# Designing a minibinder for FabZ

The target is the 3-hydroxyacyl-[acyl-carrier-protein] dehydratase FabZ from Bacillota: MKSLHINEIKEILPHRHPFLLLDRIEDYEPGQYAIGYKCVTYREDFFAGHFPQEPVMPGVLIIEALAQTGAVAILSQPENKGKIAFFGGIEKCRFRGKVVPGDMLRLETKIIKQKGPVGIGEATASVDGKVVASGQLTFMIG

The starting binder has 81 residues: GEDEEINVRLSPDDPGPTKQMRELQREQGSAASFPSEEEVREIYALAVKAVRKMSLEDAREVLSMLYSPEDTERVMKEVFQ

The site spans a FabZ strand running from Phe86 to Phe95, a region around FabZ His50 and Pro58 to Glu64, and a patch where FabZ Lys113 and Lys115 sit beside hydrophobic side chains. Below, target residues are introduced with "FabZ", and all others belong to the binder.

Every structure and outcome here is a computational prediction, with no experimental measurement behind it. Each design edits the best one so far, called the reference, and is compared with it.

## Design 1

Q: What happens with arginine in place of Glu5, histidine in place of Gly29 and alanine in place of Glu61?

A: The calculation strongly disfavors it. Arg5 puts a like charge beside FabZ Arg94, the former salt-bridge partner, and Ala61 gives up bridges to FabZ Lys113 and Lys115. These losses probably outweigh His29's new contact with FabZ Phe51.

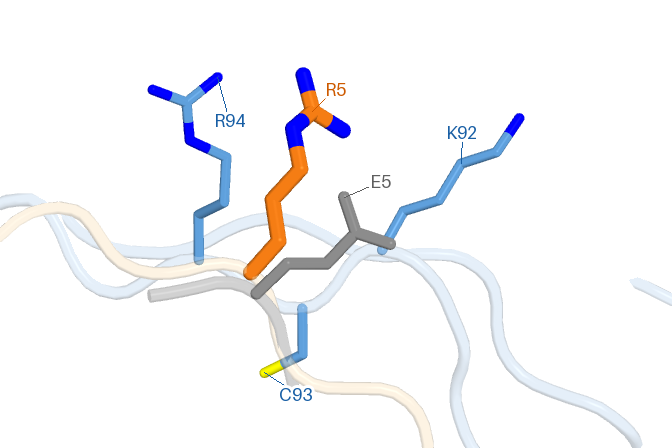
Arginine (orange) in place of Glu5 (gray), near FabZ Lys92 and Arg94 (blue). The close-ups each come from a single predicted structure, whose polar contacts are dashed; the discussion ignores those that don't recur across predictions.

## Design 2

Q: What about lysine in place of Ile43 and glutamate in place of Met65?

A: Binding is far less likely by the model, which finds no reliable placement. In the reference, Ile43 rests on FabZ Phe86 and Met140, and Met65 reaches FabZ Val118 and Ile120. Charges presumably suit these greasy surfaces poorly.

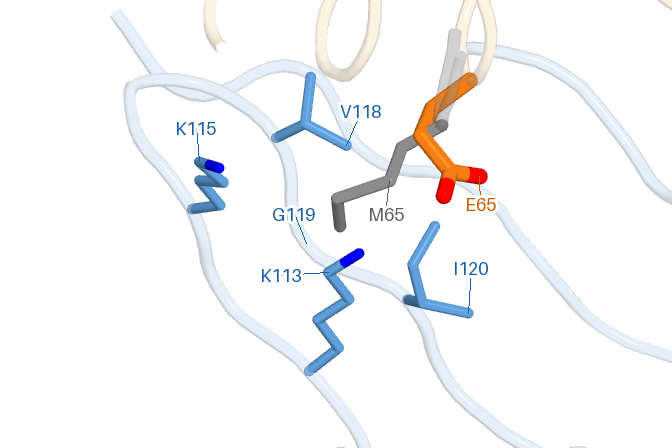
Glutamate in place of Met65, with FabZ Lys113, Lys115, Val118 and Ile120.

## Design 3

Q: How do aspartate in place of Glu4, asparagine in place of Arg9 and histidine in place of Glu39 fare?

A: They are disfavored by the calculation. Position 4 stays peripheral, and His39 gains a hydrogen bond to the FabZ Phe87 backbone. The likely cost is Arg9's lost salt bridge with FabZ Glu91.

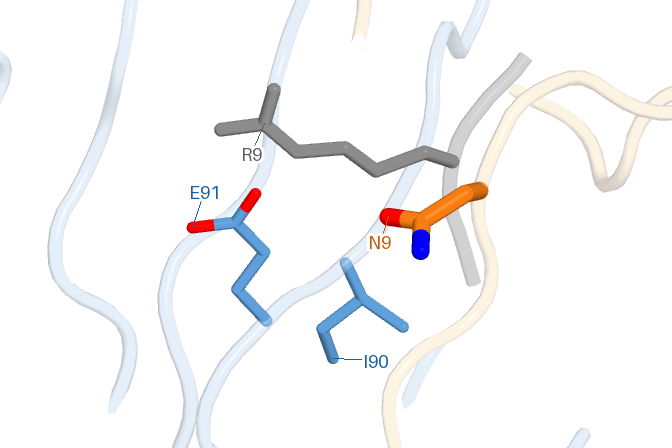
Asparagine in place of Arg9, near FabZ Ile90 and Glu91.

## Design 4

Q: What follows from lysine in place of Asp58 and glutamate in place of Leu66?

A: The pair is strongly disfavored, and no dependable pose is computed. Asp58 pairs with FabZ Lys115 in the reference, so lysine may be repelled. Glu66 brings charge where leucine touches hydrophobic FabZ Val118.

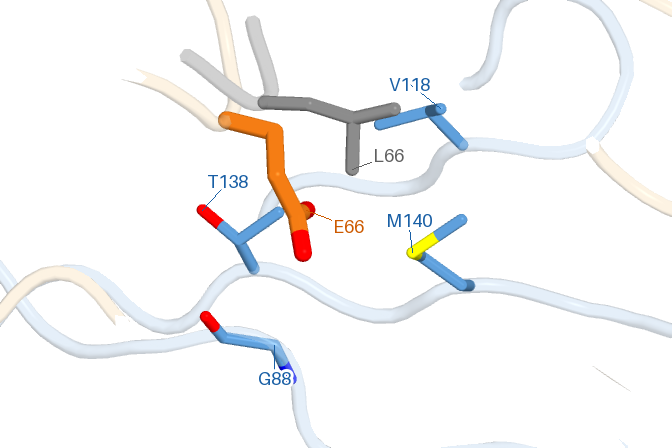
Glutamate in place of Leu66, with FabZ Gly88, Val118 and Met140.

## Design 5

Q: What about glutamate in place of Asp3, glutamate in place of Ala31 and tryptophan in place of Phe34?

A: This design is more likely to bind, by the model, and becomes the reference. Trp34 keeps FabZ Phe87 and trades FabZ Val60 for Gly89 and Ile90, suggesting that the larger ring covers the strand better. Glu31 also meets FabZ Phe19, while position 3 loses its hydrogen bond to FabZ Arg94, so no single edit can take the credit.

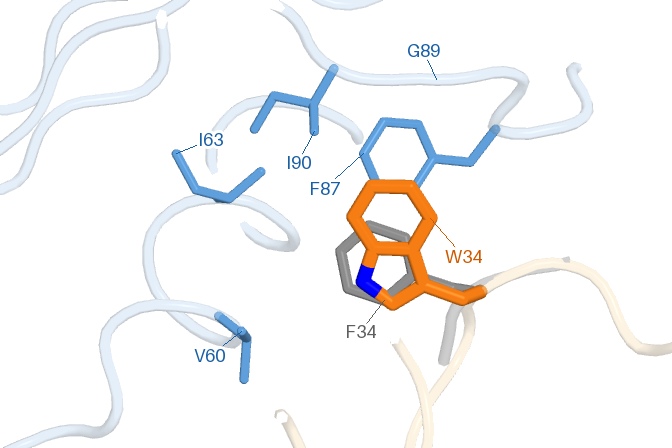
Tryptophan in place of Phe34, near FabZ Val60, Phe87, Gly89 and Ile90.

## Design 6

Q: What comes of leucine in place of both Glu4 and Pro35, with lysine in place of Leu46?

A: The calculation disfavors them. Both leucines only graze the target. Lys46 settles against FabZ Phe86 and Gly142, perhaps an awkward home for a charge, and Ser33 loses a hydrogen bond to FabZ Glu64.

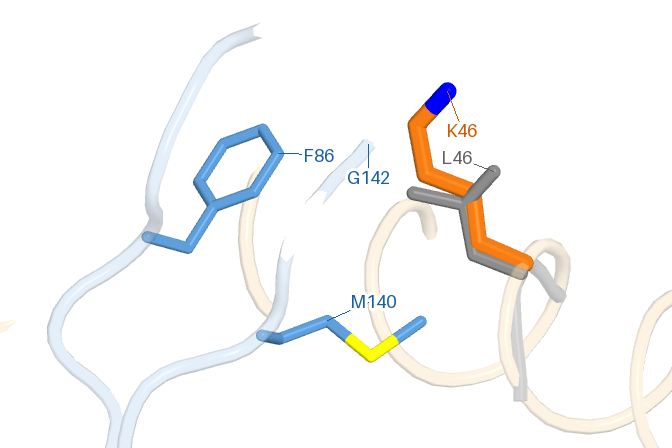
Lysine in place of Leu46, near FabZ Phe86, Met140 and Gly142.

## Design 7

Q: How about arginine in place of Glu4, alanine in place of both Val8 and Ser30, and leucine in place of Ala32?

A: The calculation favors this set, and all four edits carry forward. Ala32 has no lasting contact, whereas Leu32 reaches FabZ Val60, Ile63, Glu64 and Phe87, plausibly filling a largely hydrophobic hollow. Ala30 nestles against FabZ Pro58 and Leu61 and may contribute too. Ala8 keeps the backbone hydrogen bond to FabZ Ile90, and Arg4 stays marginal.

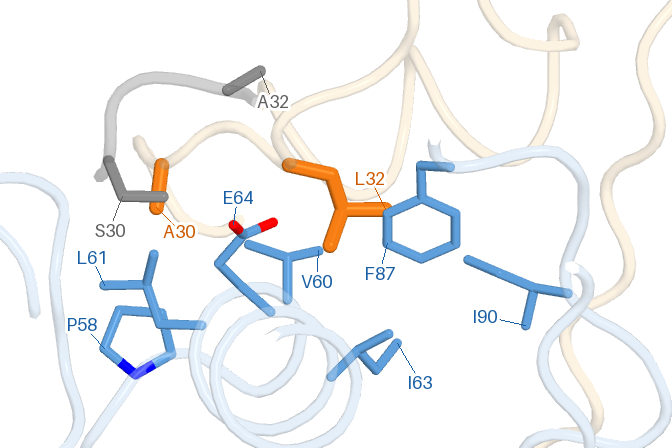
Leucine in place of Ala32 and alanine in place of Ser30, near FabZ Pro58, Val60, Leu61, Ile63 and Phe87.

## Design 8

Q: What happens with arginine in place of Ile6, alanine in place of Leu10 and asparagine in place of Ala30?

A: Modelled binding becomes far less likely. All three positions disengage, losing backbone hydrogen bonds to FabZ Cys93 and Gly88 and packing against FabZ Pro58 and Leu61. Side chains may matter even where the backbone does the bonding.

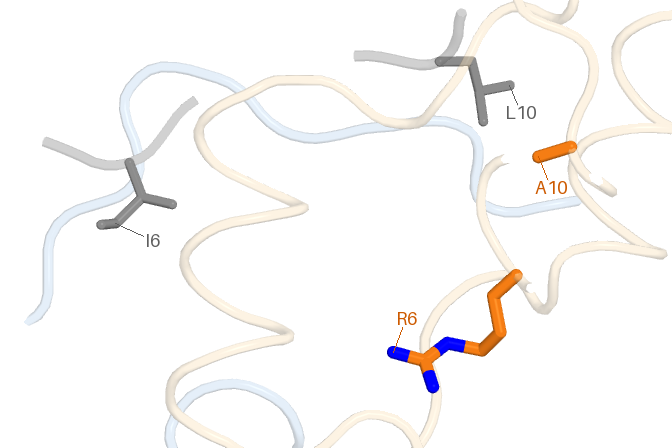
Arginine in place of Ile6 and alanine in place of Leu10, with the old binder overlaid on the new pose.

## Design 9

Q: What about glutamine in place of Glu5, glutamate in place of Gln28, alanine in place of Ile43 and valine in place of Leu46?

A: The combination is disfavored by the calculation. Glu28 preserves the hydrogen bonds to FabZ Gly59 and Val60, Gln5 bonds to FabZ Arg94, and Val46 meets FabZ Pro117 and Met140. The shorter Ala43 no longer reaches FabZ Phe86, which may be the cost.

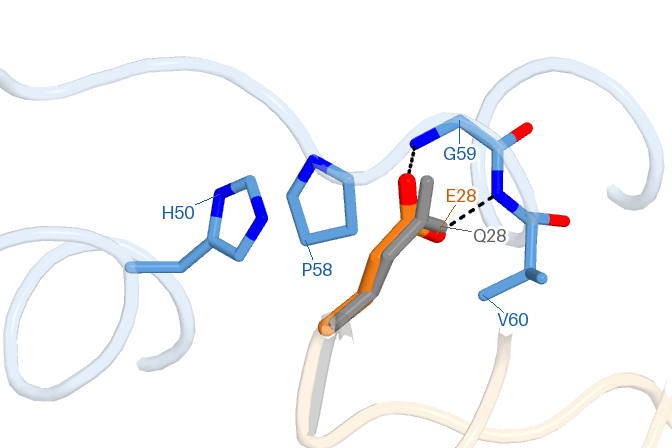
Glutamate in place of Gln28, near FabZ His50, Pro58, Gly59 and Val60.

## Design 10

Q: How do valine in place of Leu32, alanine in place of Ile43 and leucine in place of Met65 fare?

A: By the model, this design is much less likely to bind. Val32 loses leucine's packing, Ala43 leaves FabZ Phe86 and only skims FabZ Met140, and Leu65 misses FabZ Lys115. All remain hydrophobic, so reach and shape seem to matter.

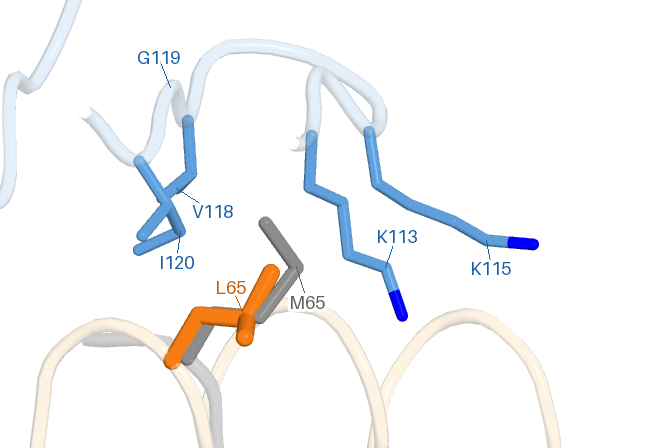
Leucine in place of Met65, near FabZ Lys113, Lys115, Val118 and Ile120.

## Design 11

Q: What follows from valine in place of Thr18 and lysine in place of Arg41?

A: The result is favored by the calculation and becomes the reference. Neither helical position holds a target contact, before or after. Elsewhere, Trp34 regains FabZ Ile90, Glu42 regains FabZ Phe86 and Gln28 leaves FabZ Pro58, but the contacts do not clearly explain the gain.

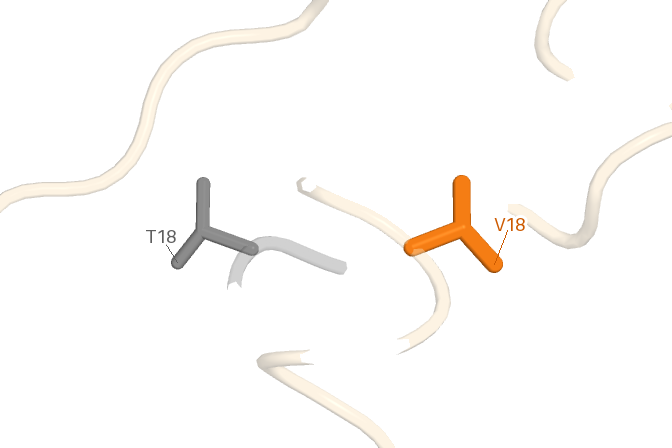
Valine in place of Thr18, with the old binder overlaid on the new pose.

## Design 12

Q: What about alanine in place of Glu2 and phenylalanine in place of Trp34?

A: The model makes binding less likely. Position 2 has no stable partner either way. Phe34 keeps FabZ Gly89 and Ile90 but loses FabZ Phe87, suggesting that it takes tryptophan's broader ring to span this surface.

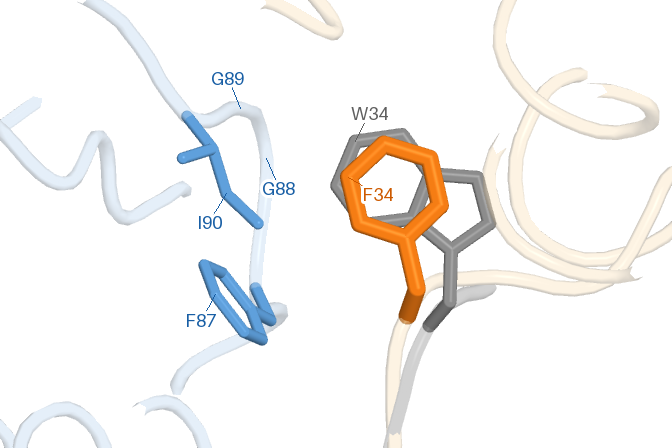
Phenylalanine in place of Trp34, near FabZ Phe87, Gly89 and Ile90.

## Design 13

Q: What comes of arginine in place of Gln28, proline in place of Leu32 and serine in place of Trp34?

A: These edits are heavily disfavored by the calculation. Arg28 drops the hydrogen bonds to FabZ Gly59 and Val60, Pro32 merely brushes FabZ Val60, and little Ser34 replaces none of tryptophan's packing. The binder's central grip appears largely undone.

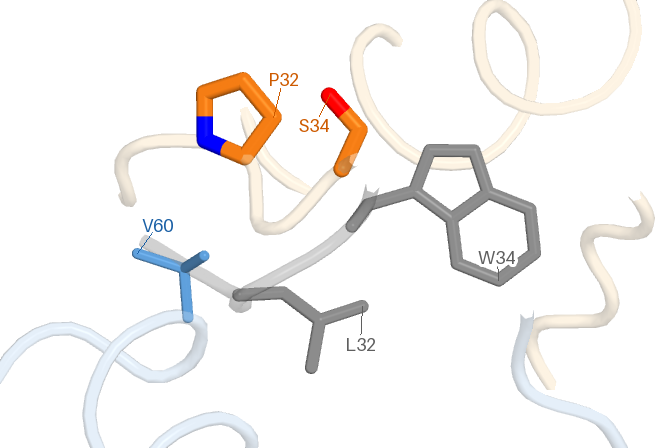
Proline in place of Leu32 and serine in place of Trp34, near FabZ Val60, with the old binder overlaid on the new pose.

## Design 14

Q: How about serine in place of Arg9 and asparagine in place of Leu10?

A: Binding is far less likely, by the model. Ser9 cannot keep the salt bridge to FabZ Glu91, and Ile6 slips off FabZ Ile90. Asn10 adds a backbone hydrogen bond to FabZ Gly88, apparently too little to compensate.

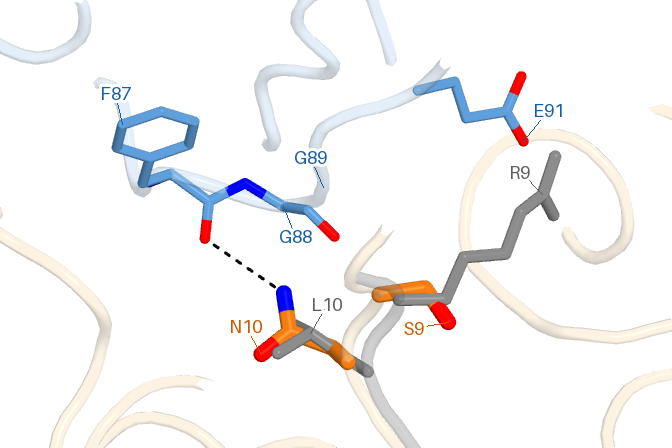
Asparagine in place of Leu10 and serine in place of Arg9, near FabZ Gly88, Gly89 and Glu91.

## Design 15

Q: What happens with threonine in place of Asn7, serine in place of Leu10, tryptophan in place of Pro35 and tyrosine in place of Asp58?

A: The calculation strongly disfavors it. Each new residue adds a contact: Thr7 with FabZ Glu91, Ser10 with FabZ Gly88, Trp35 with FabZ Gly89 and Tyr58 with FabZ Gly116. However, the salt bridge from position 58 to FabZ Lys115 disappears and Leu32 loses FabZ Ile63 and Phe87, which probably matters more.

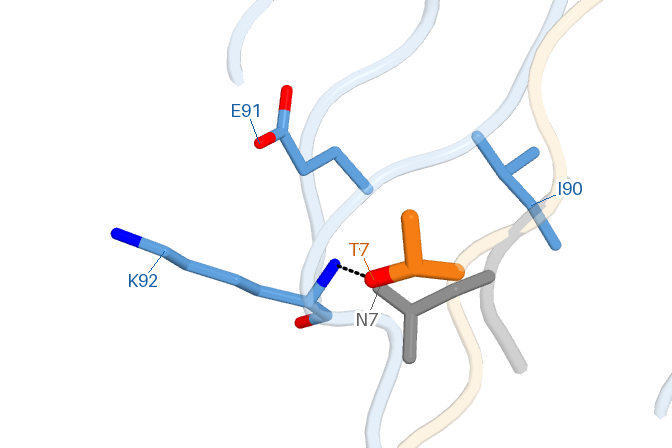
Threonine in place of Asn7, near FabZ Ile90, Glu91 and Lys92.

## Design 16

Q: What about leucine in place of Arg4, valine in place of Leu32 and phenylalanine in place of Trp34?

A: The model rates this much less likely to bind. Position 4 remains peripheral, but Val32 leaves the hollow and Phe34 retains only FabZ Phe87. Shrinking both side chains plausibly loosens the loop.

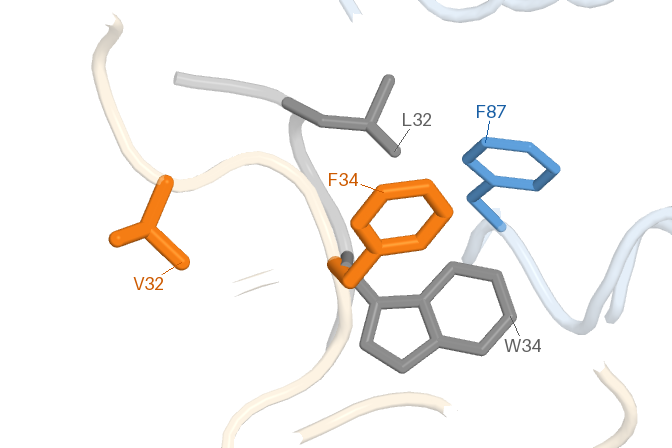
Valine in place of Leu32 and phenylalanine in place of Trp34, near FabZ Phe87, with the old binder overlaid on the new pose.

## Design 17

Q: How do proline in place of Arg4, valine in place of Ala8 and alanine in place of Leu32 fare?

A: They are disfavored by the calculation. Pro4 hardly meets the target, and Val8 keeps the backbone bond to FabZ Ile90. Ala32 only grazes the surface that leucine covers, again pointing to side-chain length there.

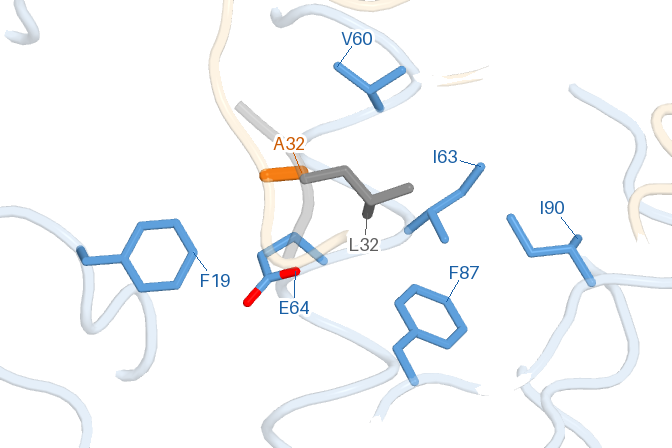
Alanine in place of Leu32, near FabZ Val60, Ile63, Glu64 and Phe87.

## Design 18

Q: What follows from aspartate in place of Glu5, valine in place of Asn7, lysine in place of Arg9 and phenylalanine in place of Ile43?

A: Predicted binding is far less likely. Phe43 keeps FabZ Phe86 and Met140, but the pose shifts. Positions 5, 7 and 9 detach, and Ile6 loses its backbone bonds to FabZ Lys92 and Cys93. Conserving the charges seems insufficient to hold the strand.

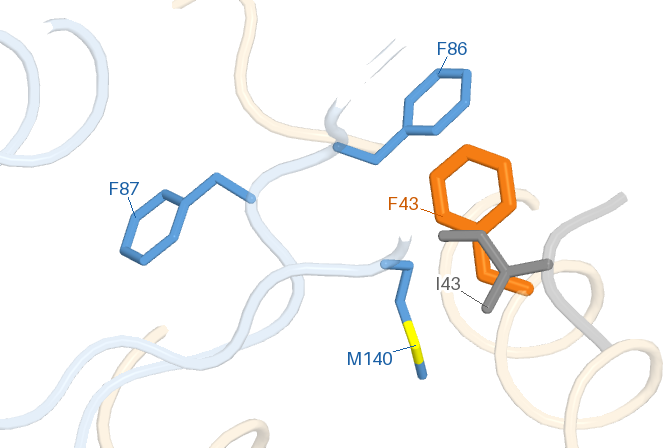
Phenylalanine in place of Ile43, near FabZ Phe86, Phe87 and Met140.

## Design 19

Q: What about lysine in place of Arg9, isoleucine in place of Gln28 and alanine in place of Val62?

A: The calculation disfavors this by a wide margin. Lys9 still pairs with FabZ Glu91, and Ala62 still touches FabZ Lys115. Suspicion falls on Ile28, which meets FabZ Leu61 but lacks the polar tip that bonds to FabZ Gly59 and Val60.

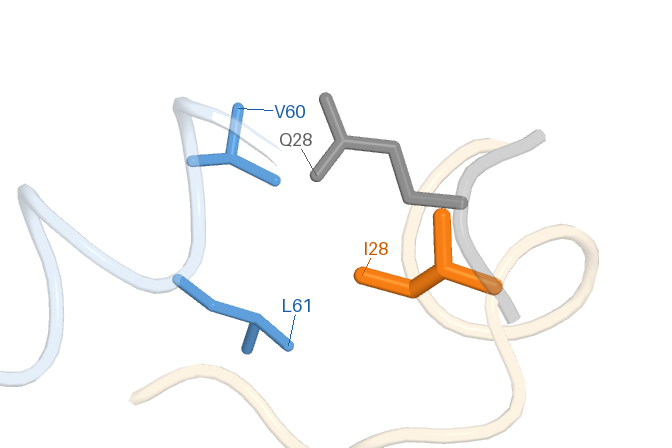
Isoleucine in place of Gln28, near FabZ Val60 and Leu61, with the old binder overlaid on the new pose.

## The best design

Design 11, which includes the edits from designs 5 and 7, is the best overall: GEEREINARLSPDDPGPVKQMRELQREQGAELSWPSEEEVKEIYALAVKAVRKMSLEDAREVLSMLYSPEDTERVMKEVFQ

The calculation strongly favors it over the start and predicts its interface with confidence.

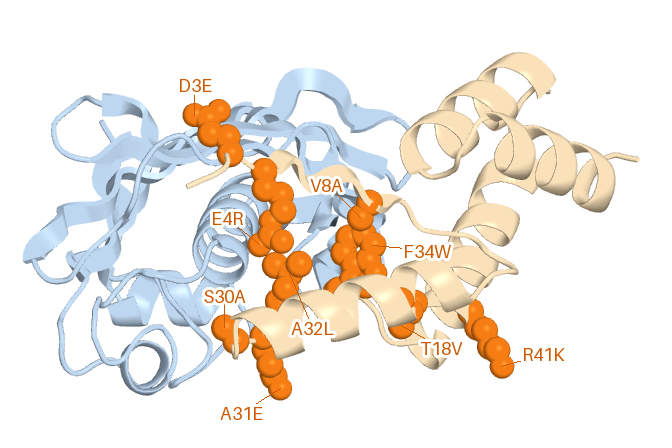
The whole final complex, with FabZ pale blue, the binder pale orange and side chains that differ from the start as orange spheres.

## What FabZ wants from a binder

The predictions favor three gripping regions, although grouped edits leave each residue's role an inference. The first is a strand that pairs backbone to backbone with FabZ Ile90, Lys92 and Cys93. It carries hydrophobic Ile6 and Leu10, with Glu5 facing FabZ Arg94 and Arg9 facing FabZ Glu91. Alanine appears sufficient at position 8.

The second is a loop with large hydrophobic side chains: leucine at 32 between FabZ Val60, Ile63 and Phe87, and tryptophan at 34 across FabZ Phe87, Gly89 and Ile90. Nearby, Ser33 bonds to FabZ Glu64, and position 28 suits a glutamine-like side chain that can bond to the backbone of FabZ Gly59 and Val60.

The third is helical, with hydrophobic Ile43 on FabZ Phe86 and Met140, Met65 on FabZ Val118 and Ile120, and Leu66 alongside. Acidic Asp58 and Glu61 complement the neighboring FabZ lysines.

The predictions disfavor designs that shrink positions 32, 34 or 43, put charge on the hydrophobic helical contacts, break the salt bridges or disturb the strand pairing, even when new contacts appear elsewhere.